# Mutating a minibinder against a 10 kDa chaperonin

An isoleucine sits on a strand of our target, its greasy side chain surrounded by valines, a leucine and several charged residues. What should a binder offer such a surface? The target is the 10 kDa chaperonin from Fusobacteriota, and the binder is a helical protein of 91 residues. All structures and binding effects here are predicted by computation, and none has been measured.

Target sequence: MNIKPIGNRILVEPLKIEEKTFSGIILPNSGEAASSDTGIVVALGNIEEEIAVGDKVFFRPHSGVEIPDSDKNFLILEMEEVLAVIG

Starting binder: SNPYGVDERLLRRAREIIEELRRVSGDPDLVRMMAERVRLVESGELSSLAAREVFIGQRRRAEKAVERDPRAAGLYREAIRIYDEIIGQVQ

Computed backbone of the complex, before any changes:
Amino acid sequence: MNIKPIGNRILVEPLKIEEKTFSGIILPNSGEAASSDTGIVVALGNIEEEIAVGDKVFFRPHSGVEIPDSDKNFLILEMEEVLAVIG
Amino acid sequence: SNPYGVDERLLRRAREIIEELRRVSGDPDLVRMMAERVRLVESGELSSLAAREVFIGQRRRAEKAVERDPRAAGLYREAIRIYDEIIGQVQ
């Protein structure tokens, strides 16, 4: 895959939601927890934030544009949809 | 499982370095994050692209830690060497 985000965007590989669904941690928006909300940054556009490839980020669920590639889906996110860098 | 074609001894050493860092490092939050990333790669859940980017990120963080944490600097330097080898092998 050779996708380069353009502008204030990043490309993310979404992670599975397994640890938030049945771990005993009740999500504040449980009706909205079906969508991925974390992922690994795999490419950067022209951003000013201190986010780098390989970082894990938390983003607004149900946001971004899905891009399928082989057996994986990637997500183009606007930086405003990114809520935190998770440590 | 090793879906990325990386020498298992490198992955094992990466994990062992994390365990040594738990005992020595002055930054337990960093070590916890590094541990989580190694587990995520070992799970086989990530694409090869994402797995490689994770180790690039690990390398960057270890590099900064060498200067900030003298007691653990030797471990972080070894980690950098291990991560460089892993990055070069990911298929």
């Amino acid at each position: 895959m050779n996708i380069k985000p353009i502008g204030n965007r990043i490309l993310v590989e979404p992670l599975k939601i397994e640890e938030k669904t049945f771990s005993g941690i009740i999500l504040p928006n449980s009706g909205e927890a079906a969508s991925s909300d974390t992922g690994i940054v795999v490419a950067l556009g022209n951003i000013e934030e201190e986010i780098a490839v390989g970082d894990k980020v938390f983003f607004r669920p149900h946001s971004g544009v899905e891009i399928p590639d082989s057996d994986k889906n990637f997500l183009i996110l606007e930086m405003e949809e990114v809520l935190a860098v998770i440590g | 499982s090793n879906p990325y074609g990386v020498d298992e001894r490198l992955l094992r050493r990466a994990r062992e370095i994390i365990e040594e860092l738990r005992r020595v490092s002055g930054d337990p939050d960093l070590v916890r994050m590094m541990a989580e990333r190694v587990r995520l790669v070992e799970s086989g859940e990530l694409s090869s692209l994402a797995a490689r980017e994770v180790f690039i990120g690990q390398r960057r963080r270890a590099e900064k830690a060498v200067e900030r944490d003298p007691r653990a600097a030797g471990l972080y330097r070894e980690a950098i060497r291990i991560y460089d080898e892993i990055i070069g092998q990911v298929q």

The binder's second and third helices, and the loop between them, lie across target Ile40. Each mutant is built on the baseline, the best design so far, and compared with it. Mutations are always in the binder, and target residues are marked as such.

## Phenylalanine in place of Met33, methionine in place of Leu49, alanine in place of Arg60

Q: Are these mutations predicted to help or hurt?

A: They hurt badly, leaving no reliable binding arrangement. Met33 rested on target Gly87, Leu49 on target Val42, and Arg60 formed a salt bridge with target Asp55. With packing and charge altered together, no single mutation can be blamed.

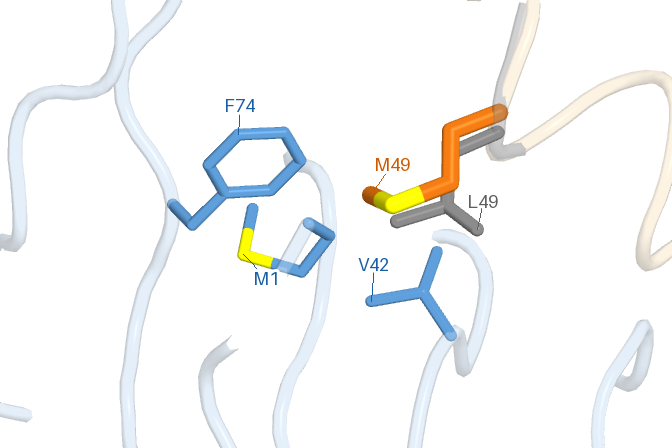
Methionine (orange) in place of Leu49 (gray), near target Met1, Val42 and Phe74 (blue). Throughout, dashed lines are the polar contacts of just the one model drawn; the text follows the consensus of the predictions, so the two can differ.

## Tryptophan in place of Arg37

Q: Does this make a weaker predicted binder?

A: Yes, far weaker, and its placement becomes uncertain. Arg37 hydrogen-bonded to the backbone of target Gly54 and lay against target Lys56. A rigid, bulky ring probably cannot follow that slender side chain to the backbone.

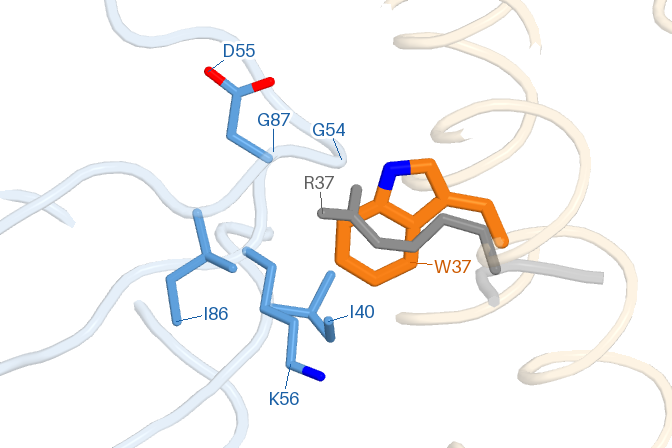
Tryptophan in place of Arg37, near target Gly54, Lys56 and Gly87.

## Alanine in place of Gly88

Q: Is this mutant predicted to bind more strongly or more weakly than the baseline?

A: Neither; they are about on par, and Gly88 stays. Alanine generally suits helices better than glycine, but neither keeps contact with the target from this fourth-helix position.

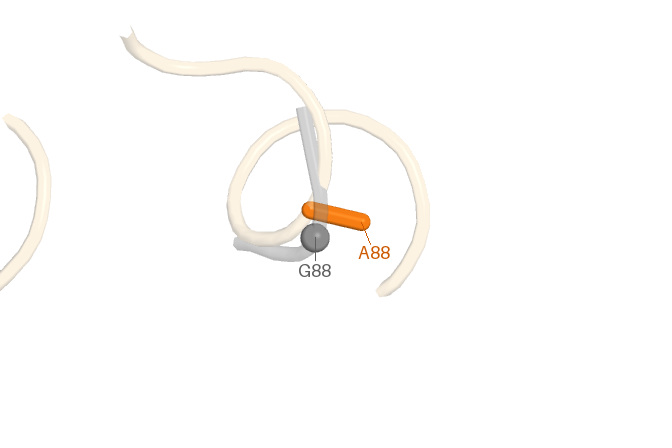
Alanine in place of Gly88, with no target residue nearby.

## Isoleucine in place of Leu40, alanine in place of Ser47

Q: Would you call the predicted binding better, worse or a tie?

A: Much worse, with no dependable fit. Leu40 covered target Leu15 and Ile40, while Ser47, in the loop, hydrogen-bonded to target Glu13 through both backbone and side chain. Alanine lacks the hydroxyl and isoleucine branches closer to the helix, so either could be responsible.

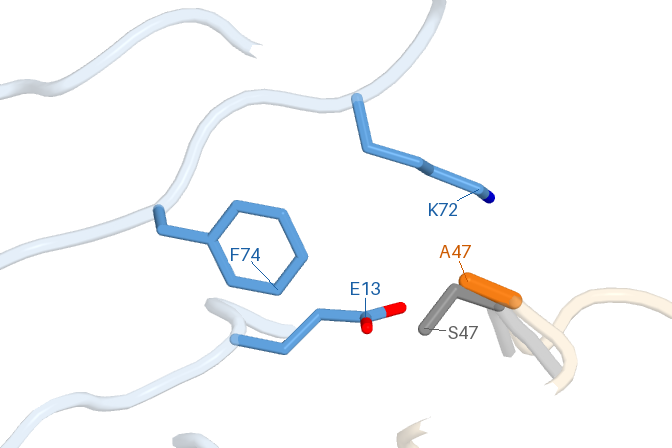
Alanine in place of Ser47, laid onto the earlier pose beside target Glu13, Lys72 and Phe74.

## Alanine in place of Ile56

Q: Does this help or hurt predicted binding?

A: It helps, and this mutant becomes the baseline. Ile56, on the third helix, only grazed target Val53, and alanine makes no lasting contact. Arg60 now hydrogen-bonds to that valine's backbone and Glu45 reaches target Leu15, while Arg37 loses target Gly54 and Ala50 loses target Glu13. Trimming the side chain may let the helix settle differently.

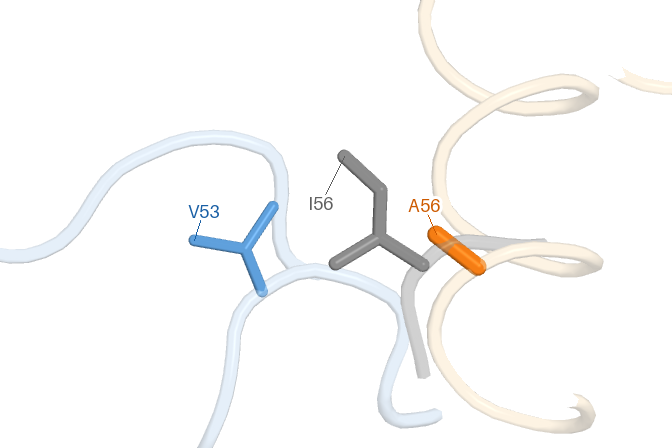
Alanine in place of Ile56, beside target Val53.

## Histidine in place of Ser47

Q: Is the binder expected to weaken?

A: Yes, greatly, and no trustworthy complex emerges. Serine bonded to target Glu13 while tucked against target Lys72. Histidine can also form hydrogen bonds, but its ring is probably too large. Together with the earlier alanine-bearing mutant, this suggests a need for something both small and polar.

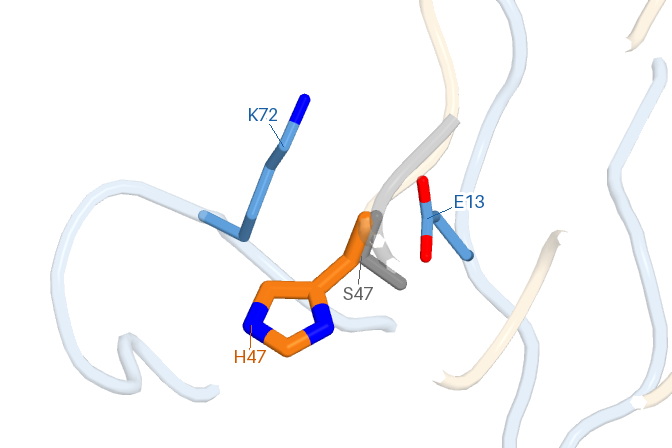
Histidine in place of Ser47, laid onto the earlier pose beside target Glu13 and Lys72.

## Tyrosine in place of Glu45

Q: Is predicted binding stronger or weaker than the baseline's?

A: Far weaker, with the binder's position left in doubt. Glu45 lay along target Leu15 and Lys16, hydrogen-bonding to the Lys16 backbone, while its own backbone bonded to target Lys72. Tyrosine gives up a negative charge near these lysines, and its bulk may displace the loop.

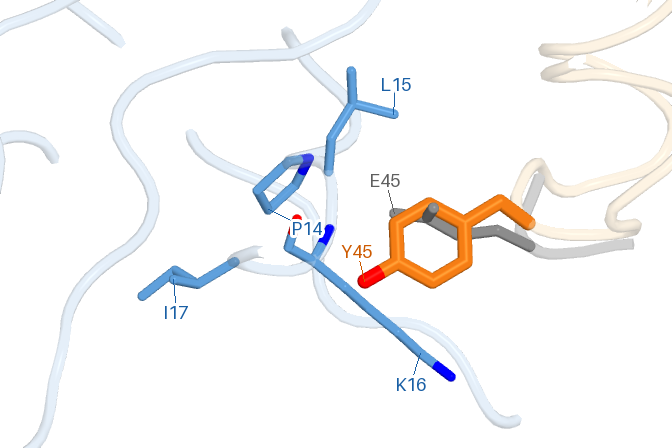
Tyrosine in place of Glu45, laid onto the earlier pose near target Leu15 and Lys16.

## Valine in place of Pro28, alanine in place of Arg71

Q: Is the prediction better, worse or a tie?

A: Better, and both mutations enter the baseline. Neither position, on the second and fourth helices, holds the target before or after, though Ala50 regains target Glu13. The benefit may come through the binder's fold, and it cannot be assigned to either mutation.

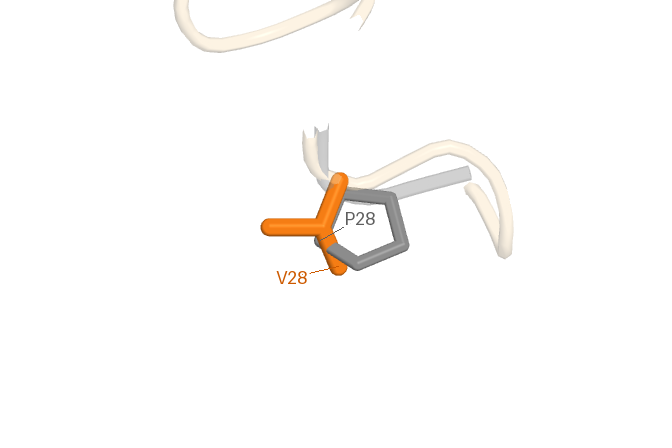
Valine in place of Pro28, with no target residue nearby.

## Glutamate in place of Arg39

Q: Should we expect this to help or hurt?

A: It hurts predicted binding, so Arg39 stays. This second-helix position has no sustained target contact with either charge, and the contacts leave the loss unexplained.

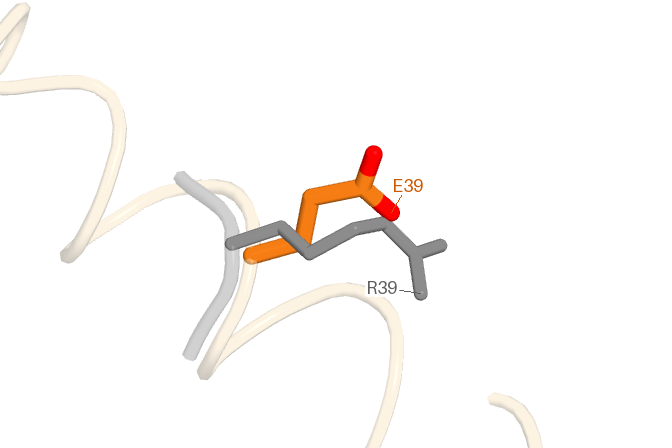
Glutamate in place of Arg39, with no target residue nearby.

## Leucine in place of Met34

Q: Does this weaken modelled binding?

A: Yes, by a wide margin. Neither side chain engages the target, yet nearby Arg37 shifts its hydrogen bond from the backbone of target Gly87 to that of target Ile86, and Arg61 bonds to Gly87 instead. Branched leucine may repack the second helix and disturb how it is presented.

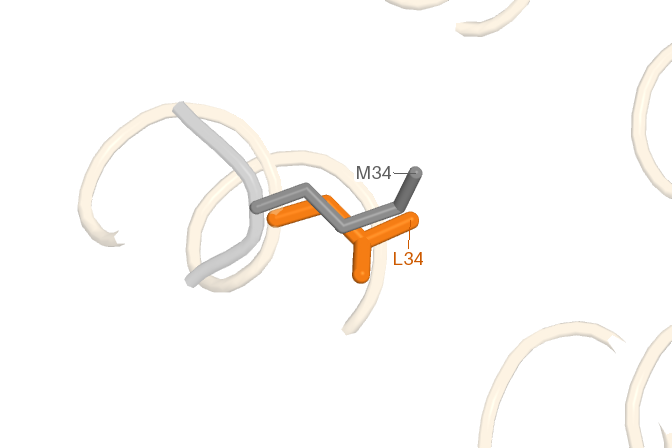
Leucine in place of Met34, with no target residue nearby.

## Aspartate in place of Glu36, lysine in place of Arg37, methionine in place of Glu53

Q: Is this a stronger or weaker predicted binder than the baseline?

A: Neither, so the baseline stands. Arg37 leaned on target Lys56 and bonded to the backbone of target Gly87; lysine bonds to the backbones of target Gly54 and Gly87. Met53 extends glutamate's contact with target Val53 to target Val42, and position 36 holds nothing either way. Arg60 loses its bond to target Val53 and Arg61 leaves target Gly87, perhaps cancelling the gains.

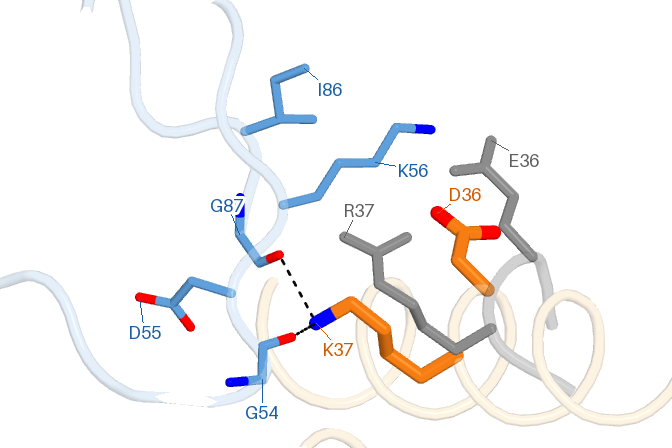
Lysine in place of Arg37 and aspartate in place of Glu36, with target Gly54, Lys56 and Gly87.

## Glutamate in place of Arg39, tryptophan in place of Phe55

Q: Better, worse or a tie in predicted binding?

A: Much worse. Neither position engages the target, but Glu45 lets go of target Leu15 and Lys16, and Arg61 trades its salt bridge with target Asp55 for a bond to the backbone of target Gly87. Glu39 alone cost less, so the larger ring probably adds strain from the third helix.

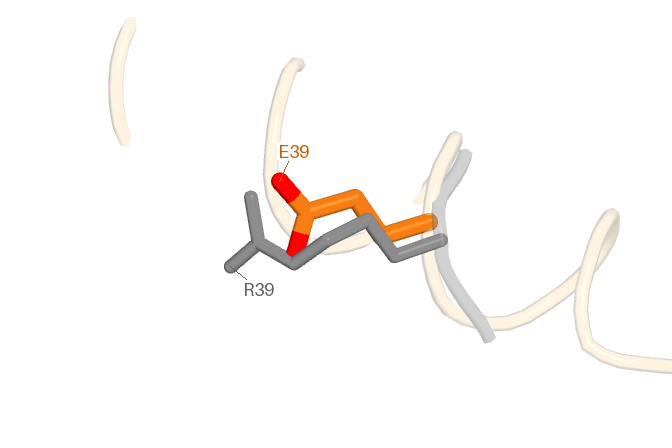
Glutamate in place of Arg39, with no target residue close enough to show.

## Lysine in place of Arg37, methionine in place of Glu53, alanine in place of Gly88

Q: Do these help or hurt in the prediction?

A: Neither, and they are not kept. Lys37 again bonds to target Gly54 and Gly87, Met53 spans target Val42 and Val53, and Ala88 stays clear. Arg61 loses its contact with target Gly87. Added contacts need not improve predicted binding.

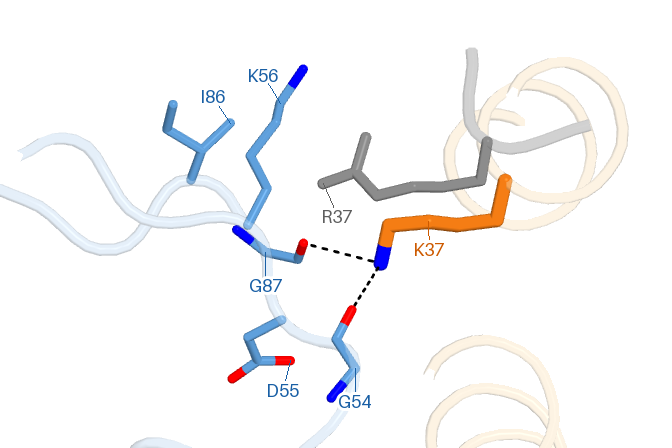
Lysine in place of Arg37, with target Gly54, Lys56 and Gly87.

## Glycine in place of Ala14, isoleucine in place of Val54, asparagine in place of Gln91

Q: Is this predicted to be a weaker binder?

A: Yes, far weaker. Ile54 meets target Ile40 as valine did, and the other positions stay off the interface. However, Leu40 loses target Leu15, Glu45 loses target Leu15 and Lys16, and Arg37 gains a bond to the backbone of target Ile86. Extra bulk may lift the binder, or glycine may loosen its first helix; this mutant cannot tell us which.

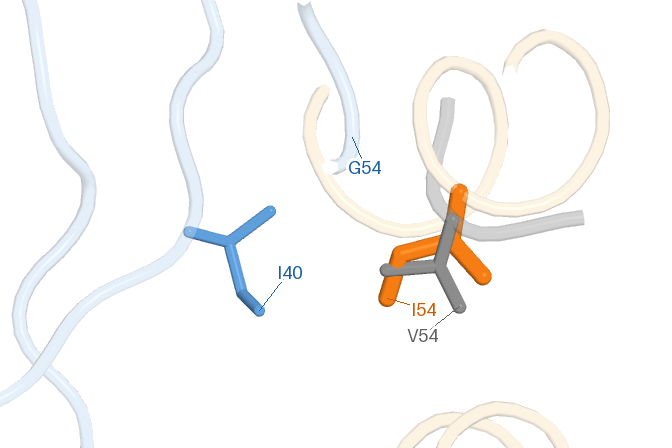
Isoleucine in place of Val54, beside target Ile40 and Gly54.

## Lysine in place of Arg37, methionine in place of Glu53, leucine in place of Gln58

Q: Do you expect stronger or weaker binding than the baseline's?

A: Stronger in the prediction, and all three enter the baseline. Lys37 and Met53 repeat their earlier contacts and Leu49 gains target Phe74, while Glu45 loses target Leu15 and Arg61 loses target Gly87. Position 58 has no lasting target contact. Since the other two mutations appeared only in ties before, Leu58 may tip the balance by steadying the third helix, though it is never tested alone.

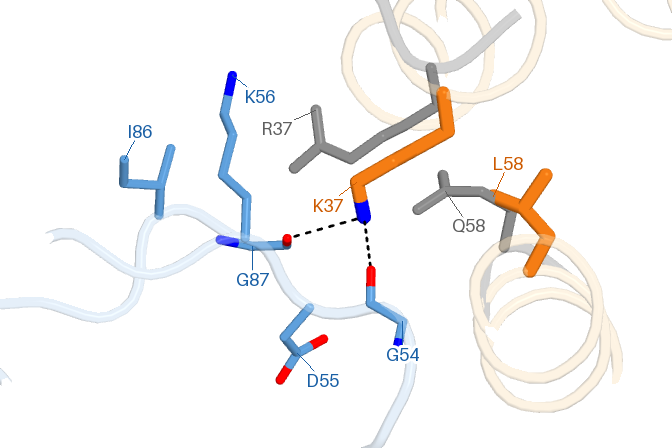
Lysine in place of Arg37 and leucine in place of Gln58, with target Gly54, Lys56 and Gly87.

## Glutamate in place of Arg12, phenylalanine in place of Tyr83, asparagine in place of Gln91

Q: Is predicted binding better, worse or tied?

A: About tied, so the baseline stays. These positions, on the first helix, fourth helix and tail, make no regular contact with the target before or after.

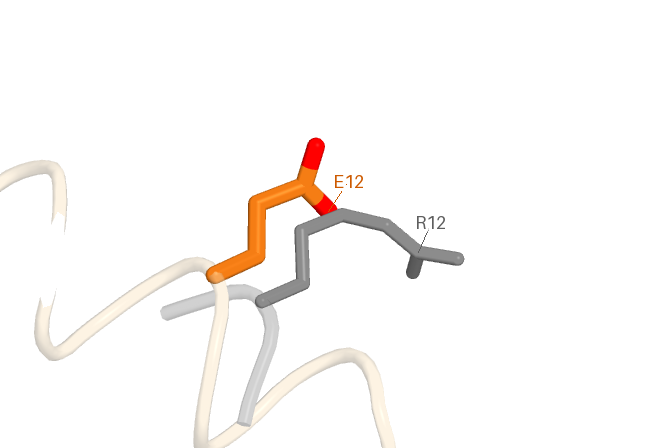
Glutamate in place of Arg12, with no target residue nearby.

## Valine in place of Ala50

Q: Does this help or hurt the modelled binding?

A: It hurts severely, and no convincing fit remains. From the third helix, alanine's methyl group nestled against target Glu13 and Ile40. Valine is more hydrophobic, but there is probably no room for its branches.

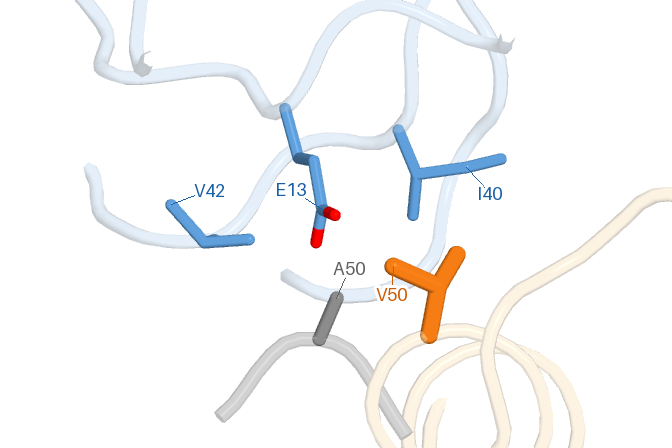
Valine in place of Ala50, beside target Glu13, Ile40 and Val42.

## Glutamate in place of Arg39, leucine in place of Glu63

Q: Do these weaken predicted binding?

A: No, it is about unchanged, and neither is kept. Both positions remain off the interface. Leu63 might offset the earlier cost of Glu39, but the baseline has also changed since then.

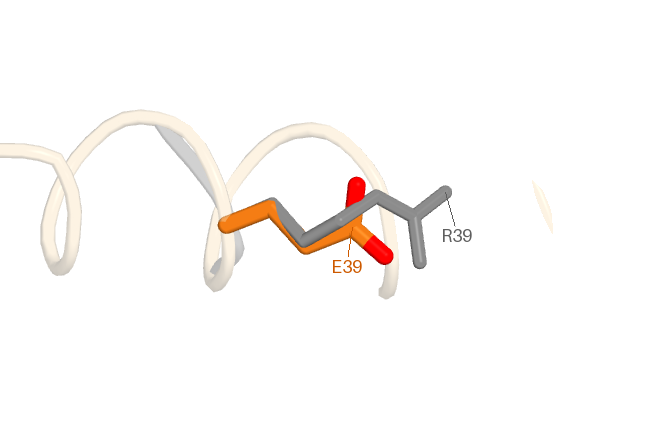
Glutamate in place of Arg39, with no target residue in range.

## What the target asks of a binder

The best design carries Val28, Lys37, Met53, Ala56, Leu58 and Ala71. It is predicted to bind far better than the start, with a confidently modelled interface.

Final binder: SNPYGVDERLLRRAREIIEELRRVSGDVDLVRMMAEKVRLVESGELSSLAARMVFAGLRRRAEKAVERDPAAAGLYREAIRIYDEIIGQVQ

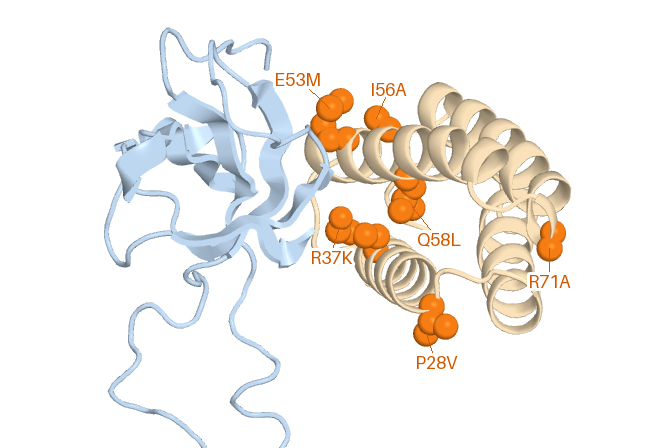
The final complex, with the target pale blue, the binder pale orange and side chains that differ from the start as orange spheres.

The predictions favor a closely fitted hydrophobic center. Binder Leu40, Ala50 and Val54 surround target Ile40, with Leu40 also covering target Leu15. Binder Leu49 and Met53 share target Val42 and extend to target Phe74 and Val53, respectively. Position 50 appears to need a very small side chain, and alanine is preferred to isoleucine at 56.

Around that center, they favor a small hydroxyl at binder position 47 for target Glu13, and glutamate at 45, whose backbone holds target Lys72. Position 37 suits a slender, positive side chain that reaches the backbone around target Gly54 and Gly87. Binder Arg60 bonds to the backbone of target Val53, and Arg61 pairs with target Asp55.

They disfavor aromatic rings at binder positions 37, 45 and 47, and added bulk at 50. They also discourage treating positions off the interface as free: leucine in place of Met34 carries a large predicted cost without engaging the target at all.